A Minibinder for an Inhibitor I9 Domain-Containing Protein

The target is an Inhibitor I9 domain-containing protein from Rhizoctonia solani.

Target sequence: MSESSTVPILRSPENTIPNQYLVMLKDHGDLASHLAWLQQRDSTLDGEPPKCKVIHQFEQVYKGYAAVLTKPVLEDLTKRDDVESIAEDSRPSW

Starting design: SAIRQRNQAVLMNYMKRPLLLLAELGNTEEARKKMRAIFHRMIDKFEISEEDREEAKREVDRILEKYDDLVEVLKEALKYLKKLIN

Backbone model:
């Protein structure tokens, strides 16, 4: 029996953007397959348009994305074995 | 630990900008200069010792000097910074 664990949602110390998150995948993860899962998971809400929105995708340096996420989708993301880190998205002061 | 998690959030949020700069400006001197400033500011935001802070700034500068390709700079910098704050 495999053990289940959850990835903590890291709190940003700066100007957080409501409902927007940064997700980093593990090196063995497949970004395209992960995002296909995300779209399918979001679309299972009967009679409603998709509410999650991917804003940026990263793959050249690390596999990850910035997205608006609903609470149910976010909760499922914390349980996926291909997720390395989740953090609140923010606008750092320059 | 709370310190480790805070530093990880800083890393993820500050790395967003260099990735976007690469997409917007490409492999240019302008992008390189802006990335250096962001690396140094990120390191200042980490909760780490002053010795580690000084070493980290030297290491990211060395990485920037070593590689012509900003993709390689970002890969090496990310690998180093993740180890630093772990």
């Amino acid at each position: 029996m495999s053990e289940s664990s959850t990835v903590p949602i890291l709190r940003s110390p700066e100007n957080t953007i409501p409902n927007q998150y940064l997700v980093m995948l593990k090196d063995h993860g497949d970004l395209a397959s992960h995002l296909a899962w995300l779209q399918q998971r979001d679309s299972t809400l009967d009679g409603e348009p998709p509410k999650c929105k991917v804003i940026h995708q990263f793959e050249q340096v690390y596999k990850g994305y910035a997205a608006v996420l609903t609470k149910p989708v976010l909760e499922d993301l914390t349980k996926r074995d291909d997720v390395e880190s989740i953090a609140e998205d923010s606008r750092p002061s320059w | 630990s709370a310190i480790r998690q805070r530093n990880q959030a800083v890393l993820m949020n500050y790395m967003k900008r260099p990735l976007l700069l690469l997409a917007e400006l490409g492999n240019t001197e302008e992008a390189r200069k802006k990335m250096r400033a962001i690396f140094h500011r990120m390191i200042d935001k980490f909760e780490i010792s002053e010795e580690d802070r000084e070493e980290a700034k030297r290491e990211v500068d060395r990485i920037l000097e070593k590689y012509d390709d900003l993709v390689e700079v970002l890969k090496e910098a990310l690998k180093y910074l993740k180890k630093l704050i772990n």

Structures and effects on binding alike are computed, the latter from a score for the modelled interface, and none has been measured in an experiment.

The first variant changes the starting design by Y14K/L22Y/V71N. In helix 1, binder Y14 hydrogen-bonds to target E14 and rests against target P92 and W94, while L22 only grazes target Q60. In helix 4, V71 packs against Q60. The variant underperforms the starting design in silico by a wide margin, so the starting design remains the incumbent. K14 keeps W94 but loses P92 and the bond to E14, and neither Y22 nor N71 makes more than slight contact. A likely contributor is the loss of an aromatic ring beside proline and tryptophan, though the three mutations are not separated.

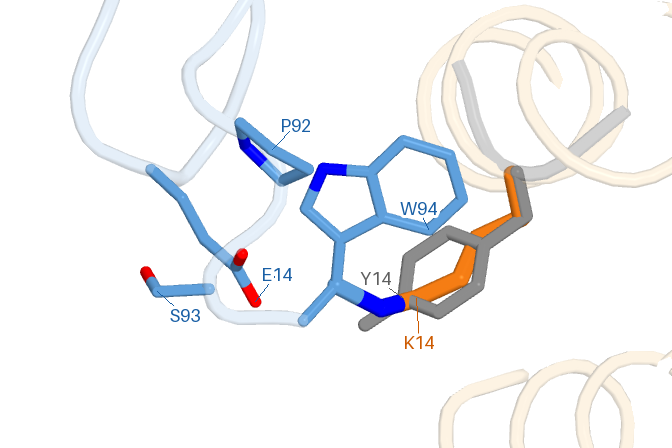
Y14K, with the old side chain in gray, the new one in orange and target residues E14, P92, S93 and W94 in blue. These views use one predicted model apiece and draw its polar contacts as dashes; some don't hold up in repeat predictions, and the text doesn't count them.

V71I is made alone on the starting design, at the helix 4 position where valine packs against target Q60. It is predicted to be harmless, with no real change, and the incumbent stays. I71 touches Q60 and V61 only lightly. Valine and isoleucine are both greasy and similar in size, which probably explains the tolerance.

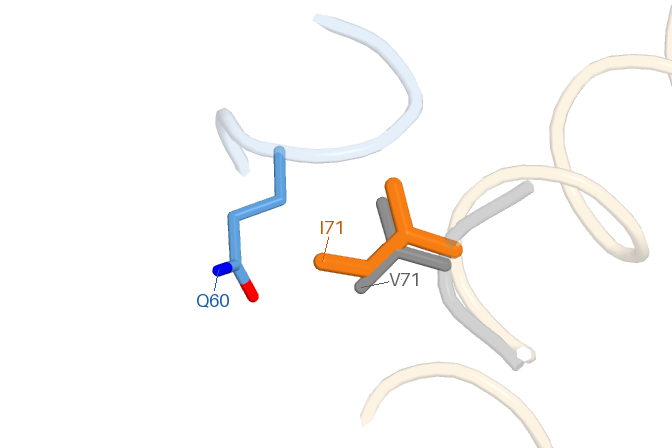
V71I beside target Q60.

L20Y, also a single mutation of the starting design, falls in helix 1, where leucine packs against target H56. The variant is about as likely to bind as the incumbent, by the model, and is not carried forward. Y20 still packs against H56. Tyrosine's ring probably makes up for the lost leucine, without adding a predicted benefit.

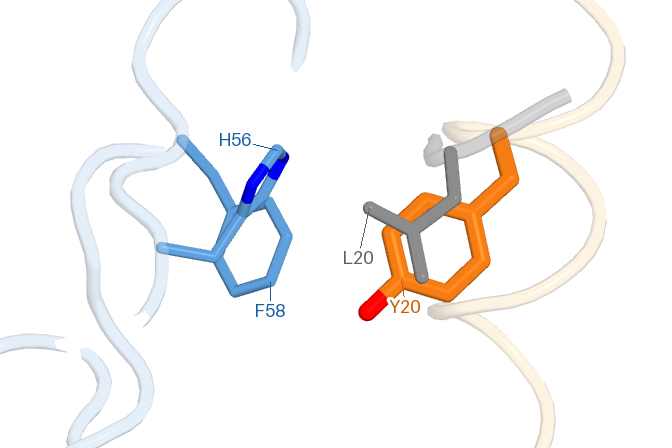
L20Y near target H56 and F58.

Y14F/K16I/R17A alters three helix 1 residues of the starting design. Y14 has the contacts described above. K16 packs against target L22, forms a salt bridge with target D89 and hydrogen-bonds to the backbone of S90. R17 lies against W94. Together the mutations are predicted to be strongly harmful, and the starting design is kept. F14 now only brushes S93, I16 packs against L22 and F58 but has no polar partner, and A17 still reaches W94. Isoleucine cannot replace lysine's charge opposite D89, a plausible part of the loss.

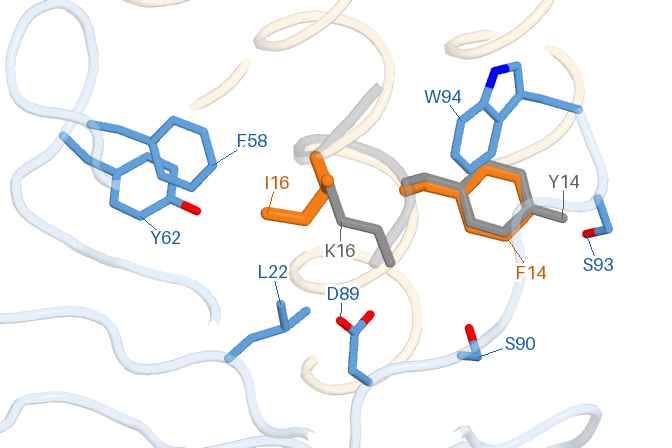
K16I and Y14F with target residues L22, F58, Y62, D89, S90, S93 and W94.

R17Y is tested alone on the starting design, replacing the arginine that lies against target W94. This variant outperforms the starting design in silico and becomes the new incumbent. Y17 packs against both P92 and W94. Binder M12 also gains contact with I86, while R41 loses its hydrogen bond to the backbone of W94. An aromatic ring probably suits this proline and tryptophan surface better than a charged, flexible chain.

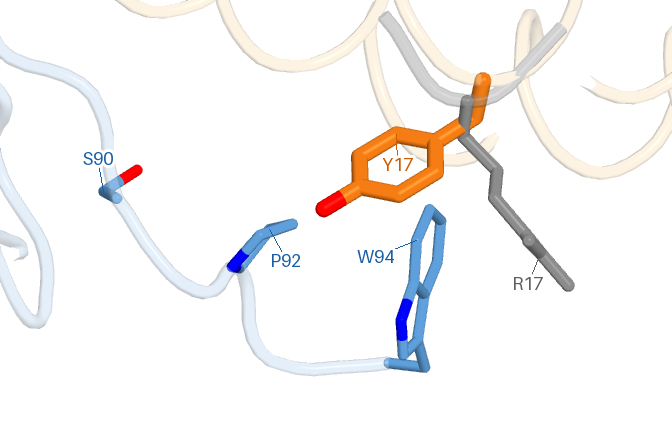
R17Y with target residues S90, P92 and W94.

Y17F/V71A/L74N starts from the incumbent carrying Y17. That tyrosine touches target P92 and W94, V71 lightly touches Q60 and V61, and L74 packs against V61 from helix 4. The variant is far less likely to bind, by the model, and the incumbent is unchanged. F17 keeps both of its neighbors, A71 only brushes V61, and N74 still packs there. M12 loses V23, although L20 gains F58. Placing polar asparagine against a greasy valine may contribute, but the contacts do not settle which mutation matters most.

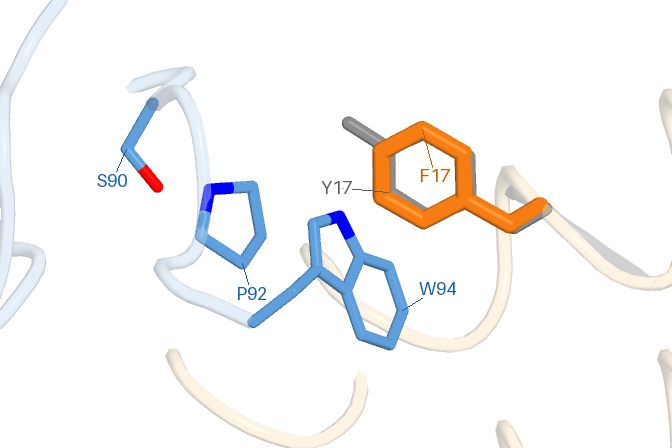
Y17F with target residues S90, P92 and W94.

L19F/L20S/K45E spans two helices of the incumbent. L19 packs against target F58, V61 and Y62, L20 against H56, and K45 in helix 2 forms a salt bridge with target E14. The combination is predicted to be strongly harmful and is not adopted. F19 loses Y62, S20 has no lasting contact, and E45 only skims S93 and W94. Contacts from R6 and V10 to P13, and from Y14 to P92, also disappear. One likely factor is charge, since glutamate at 45 would repel target E14 where lysine attracts it.

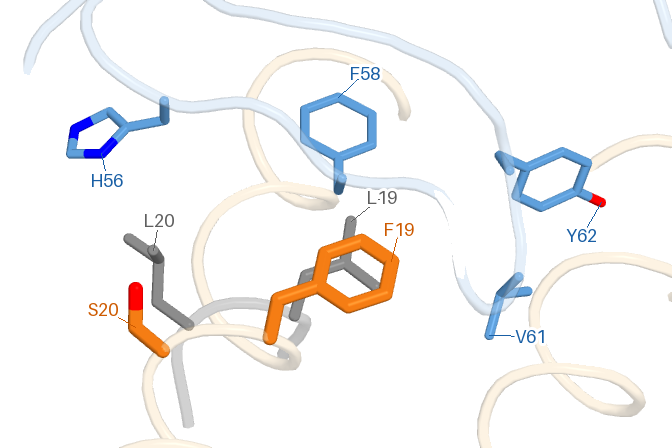
L19F and L20S with target residues H56, F58, V61 and Y62.

Q5R is a single mutation near the start of helix 1, where glutamine packs against target L10. By the model, the variant is neither more nor less likely to bind, and the incumbent stays in place. R5 still packs against L10, so the preserved contact probably accounts for the flat result.

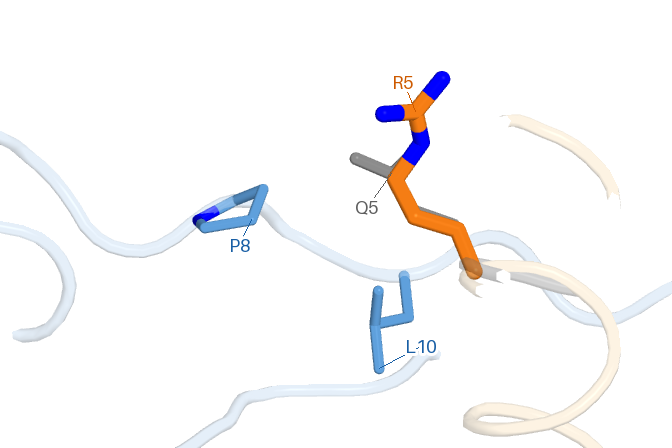
Q5R with target residues P8 and L10.

M12V/L20T/V71F again starts from the incumbent. M12 reaches across target L22, V23, M24, S85, I86 and A87, L20 packs against H56, and V71 lightly touches Q60 and V61. The variant underperforms by a wide margin in silico, leaving the incumbent as it was. V12 keeps only L22, M24 and A87, and T20 has no steady partner. F71 packs more fully against Q60 and V61, and M15 gains Y62. Valine is shorter than methionine, which probably explains the narrower reach at position 12, but the share of each mutation is unknown.

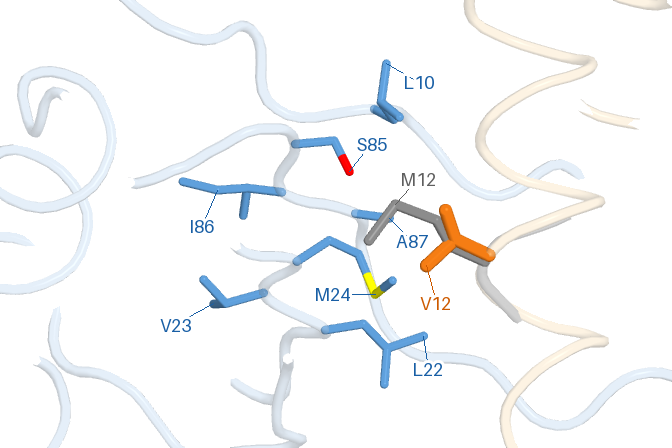
M12V with target residues L10, L22, V23, M24, S85, I86 and A87.

Y14M/L19G/R41T removes three larger or more polar side chains from the incumbent. Y14 packs against target P92 and W94 and hydrogen-bonds to the backbone of S93. L19 packs against F58, V61 and Y62, and R41 in helix 2 packs against W94 and also bonds to the S93 backbone. The change is predicted to be strongly harmful, so the incumbent holds. M14 keeps W94 alone, G19 barely meets Q60, and T41 has no steady contact. Glycine has no side chain with which to cover the greasy patch, a probable source of some of the loss.

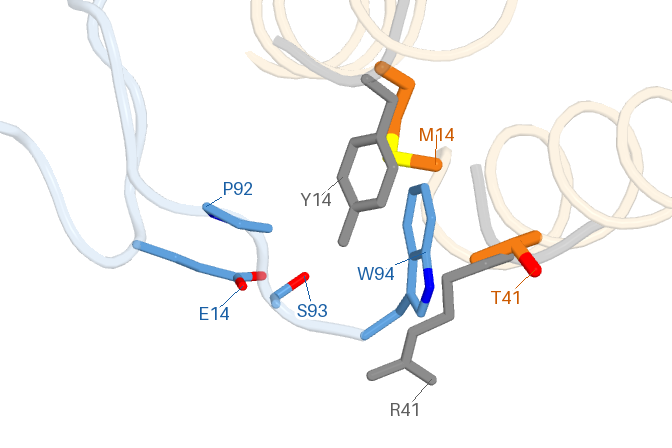
Y14M and R41T with target residues E14, P92, S93 and W94.

L19I changes only the incumbent's leucine that packs against target F58, V61 and Y62. The mutation is predicted to be harmless, making no real difference, and it is not carried forward. I19 touches the same three residues, and R41 gains a hydrogen bond to the backbone of W94. The two side chains have the same size and greasy character, so similar performance is unsurprising.

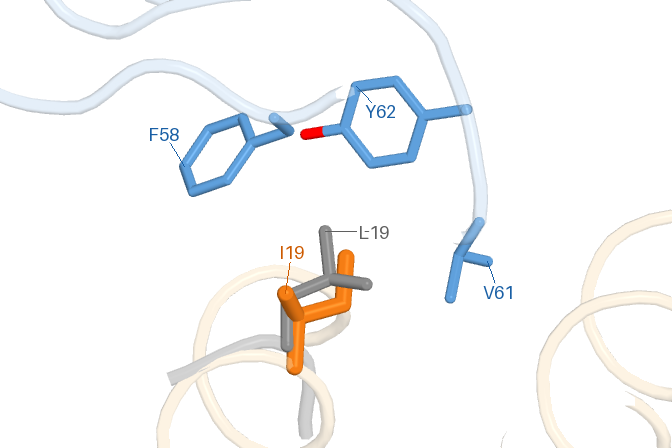
L19I with target residues F58, V61 and Y62.

A9V/L19I/K75Y builds on the incumbent, not on the previous variant. A9 in helix 1 packs against target L10, L19 has the three neighbors just named, and K75 in helix 4 packs against V61. The variant is far less likely to bind, by the model, and is set aside. V9 touches L10 and S12, I19 keeps only F58, and Y75 stays on V61. V10 loses P13, and K45 loses its salt bridge with E14. Because L19I alone is neutral, suspicion falls on A9V, K75Y or the combination, and added bulk at either site is a possible cause.

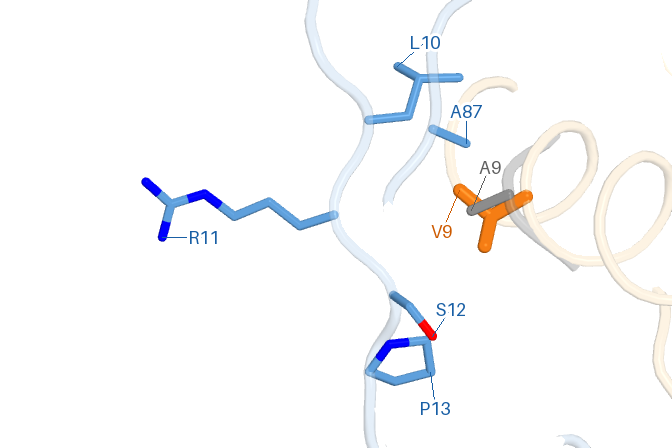
A9V with target residues L10, R11, S12, P13 and A87.

R6E/Y14N/L22M lies entirely in helix 1 of the incumbent. R6 packs against target P13, Y14 packs against P92 and W94 and bonds to the S93 backbone, and L22 scarcely touches Q60. In silico, the variant falls far behind the incumbent, which remains in place. E6 has no steady contact, N14 just reaches W94, and M22 is as peripheral as L22. K16 gains L22 and Y17 gains a bond to the S90 backbone, yet K45 loses E14. Small, polar asparagine is probably a poor stand-in for tyrosine's ring.

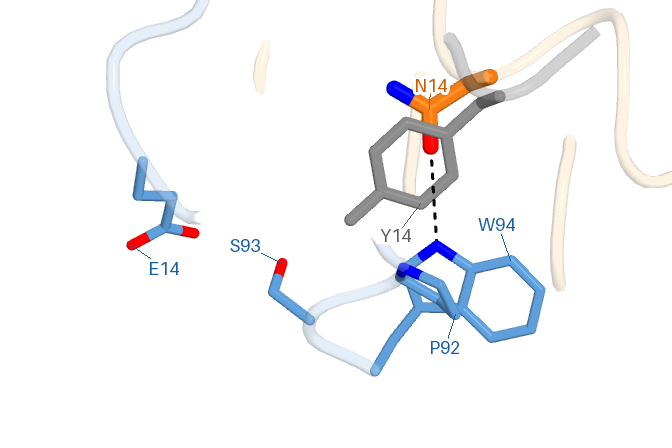
Y14N with target residues E14, P92, S93 and W94.

R6F/M15Q/L78R returns to the incumbent's R6, which packs against target P13, and adds M15, which has no steady contact, and helix 4 residue L78, which packs against Y62. The three together are predicted to be harmless, with no gain, and the incumbent stays. F6 still meets P13, Q15 now packs against Y62, and R78 keeps Y62. Elsewhere, Q8 gains L10 and S85, while Y14 and K16 lose their hydrogen bonds to the backbones of S93 and S90. Gains and losses may offset one another, so the result does not show that each mutation is neutral.

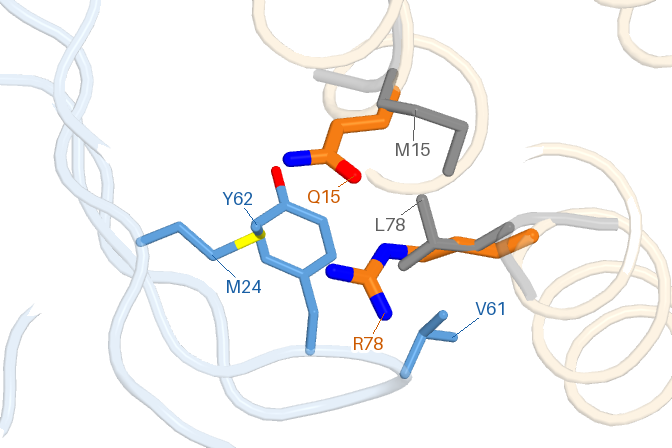
L78R and M15Q with target residues M24, V61 and Y62.

A9E/Y14W/L74F changes three contact residues of the incumbent. A9 packs against target L10, Y14 against P92 and W94 with a bond to the S93 backbone, and L74 against V61. This variant is less likely to bind, by the model, a clear though not extreme drop, and the incumbent is retained. E9 reaches L10, R11 and S12 and hydrogen-bonds to S12, while F74 adds Y62. W14 keeps P92 and W94 but not the bond to S93, and K45 loses E14. Losing those polar contacts may outweigh the added packing.

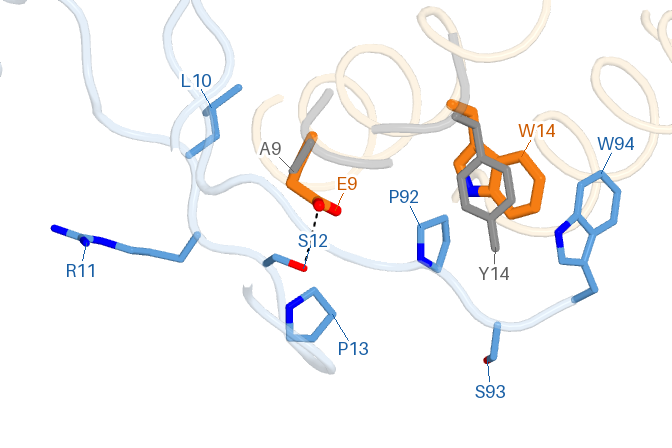
A9E and Y14W with target residues L10, R11, S12, P13, P92, S93 and W94.

K16I/L19Y/L22Q is another helix 1 variant of the incumbent. K16 forms a salt bridge with target D89 and bonds to the S90 backbone, L19 covers F58, V61 and Y62, and L22 only brushes Q60. The mutations are predicted to be strongly harmful, and none is kept. I16 packs against H56 and F58, and its own backbone hydrogen-bonds to Y62. Y19 retains only F58, and Q22 remains marginal. The loss of polar pairing at D89 is again a plausible contributor, alongside the reduced contact at 19.

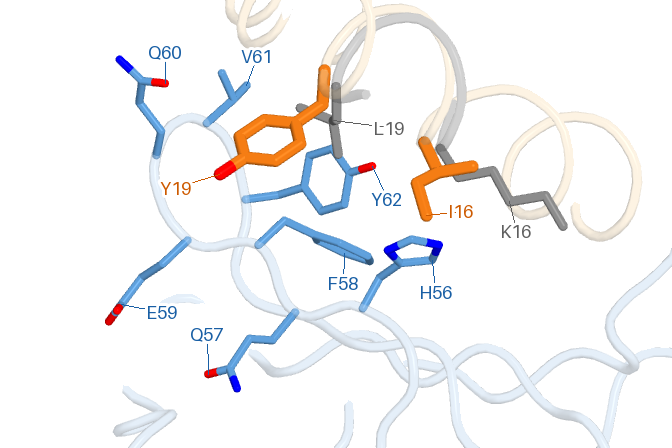
K16I and L19Y with target residues H56, Q57, F58, E59, Q60, V61 and Y62.

A9E/K75M/K82R draws on helices 1 and 4 of the incumbent. A9 packs against target L10, K75 against V61, and K82 forms a salt bridge with target E84. The variant underperforms severely in silico, and the incumbent stands. The model does not place the mutated complex reliably, so there are no dependable new contacts to explain the drop or to divide it among the mutations.

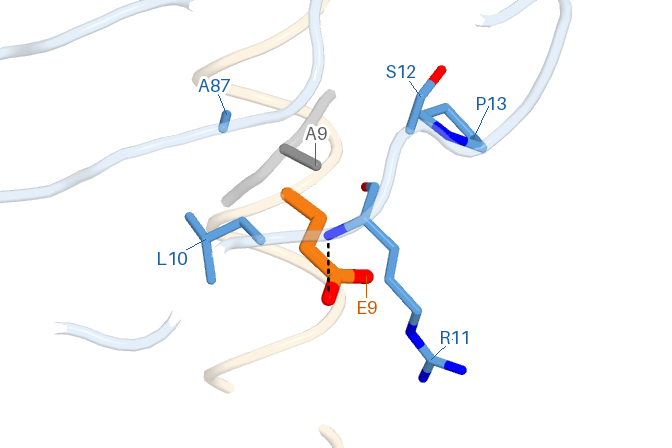
A9E with target residues L10, R11, S12, P13 and A87.

L19F/L78Q/K82R also starts from the incumbent. L19 packs against target F58, V61 and Y62, L78 against Y62, and K82 pairs with E84. The variant is far less likely to bind, by the model, and is not carried forward. F19 loses Y62, Q78 touches V61 and Y62, and R82 drops its salt bridge, lightly touching M24 and D27 instead. Arginine keeps the positive charge, so charge alone does not secure the pairing with E84. The larger ring at 19 may also fit less well than leucine.

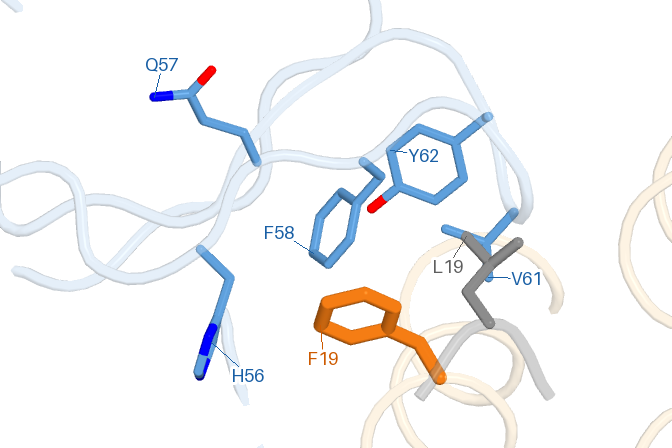
L19F with target residues H56, Q57, F58, V61 and Y62.

Q8L/K16Q/K45H changes two helix 1 residues and one in helix 2 of the incumbent. Q8 barely meets target L10, K16 forms a salt bridge with D89 and bonds to the S90 backbone, and K45 forms a salt bridge with E14. The variant outperforms the incumbent in silico and replaces it. L8 packs against L10. Q16 packs against L22 and F58 and hydrogen-bonds to H56 and D89, while H45 only skims S93. L20 gains F58 and R41 gains a bond to the W94 backbone, although R6 and V10 lose P13. Glutamine's mix of polar and packing contacts may help, but the three mutations are not tested separately.

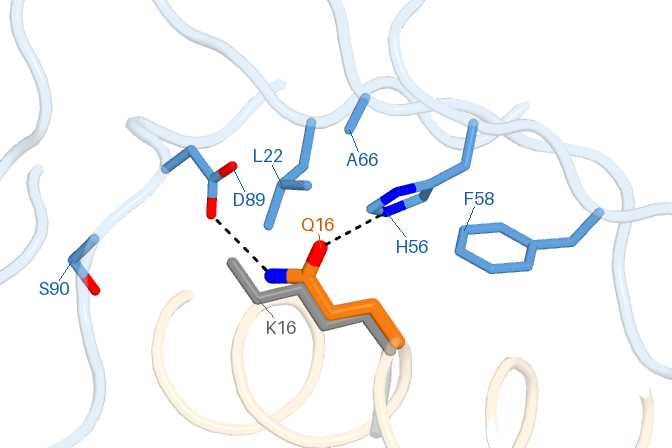
K16Q with target residues L22, H56, F58, A66, D89 and S90.

The overall best design is therefore the starting design with R17Y and Q8L/K16Q/K45H, and it is predicted to bind better than the start.

Final design: SAIRQRNLAVLMNYMQYPLLLLAELGNTEEARKKMRAIFHRMIDHFEISEEDREEAKREVDRILEKYDDLVEVLKEALKYLKKLIN

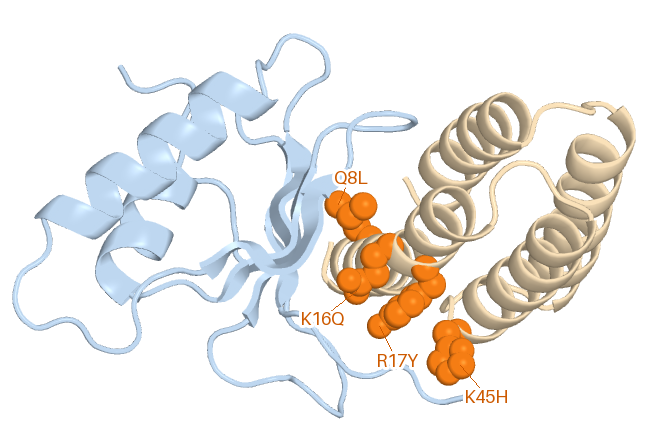
The whole final complex, with the target in pale blue, the binder in pale orange and the side chains that differ from the start as orange spheres.

The predictions favor a binder whose first helix carries most of the interface. Near target P92 and W94, they favor aromatic side chains. Tyrosine at 17 is the clearest case, since it helps on its own. Tyrosine at 14 is also the safer choice, because every variant that replaces it scores lower, though always with other mutations present.

The greasy patch of target F58, V61 and Y62 favors leucine or isoleucine at 19. Glycine, phenylalanine and tyrosine appear there only in losing combinations. Position 20 accepts leucine or tyrosine against H56, whereas serine and threonine lose that contact in variants that fare badly. Methionine at 12 is worth keeping for its broad reach, though its shortening to valine was never tested alone.

At 16, the predictions favor a side chain that can make polar contact with D89. Lysine and glutamine both do so in successful designs, while isoleucine appears only in strongly harmful combinations. Near target L10, leucine at 8 belongs to the final design, and position 5 tolerates glutamine or arginine. Larger or charged replacements for A9 are best avoided, with the caution that none was isolated.

On the fourth helix, leucine at 74 and lysine at 82 are sensible to keep, since their replacements occur only in losing groups. Position 71 tolerates valine or isoleucine. The salt bridge from K45 to E14 seems dispensable, as the final design lacks it, but a negative charge there is a poor bet.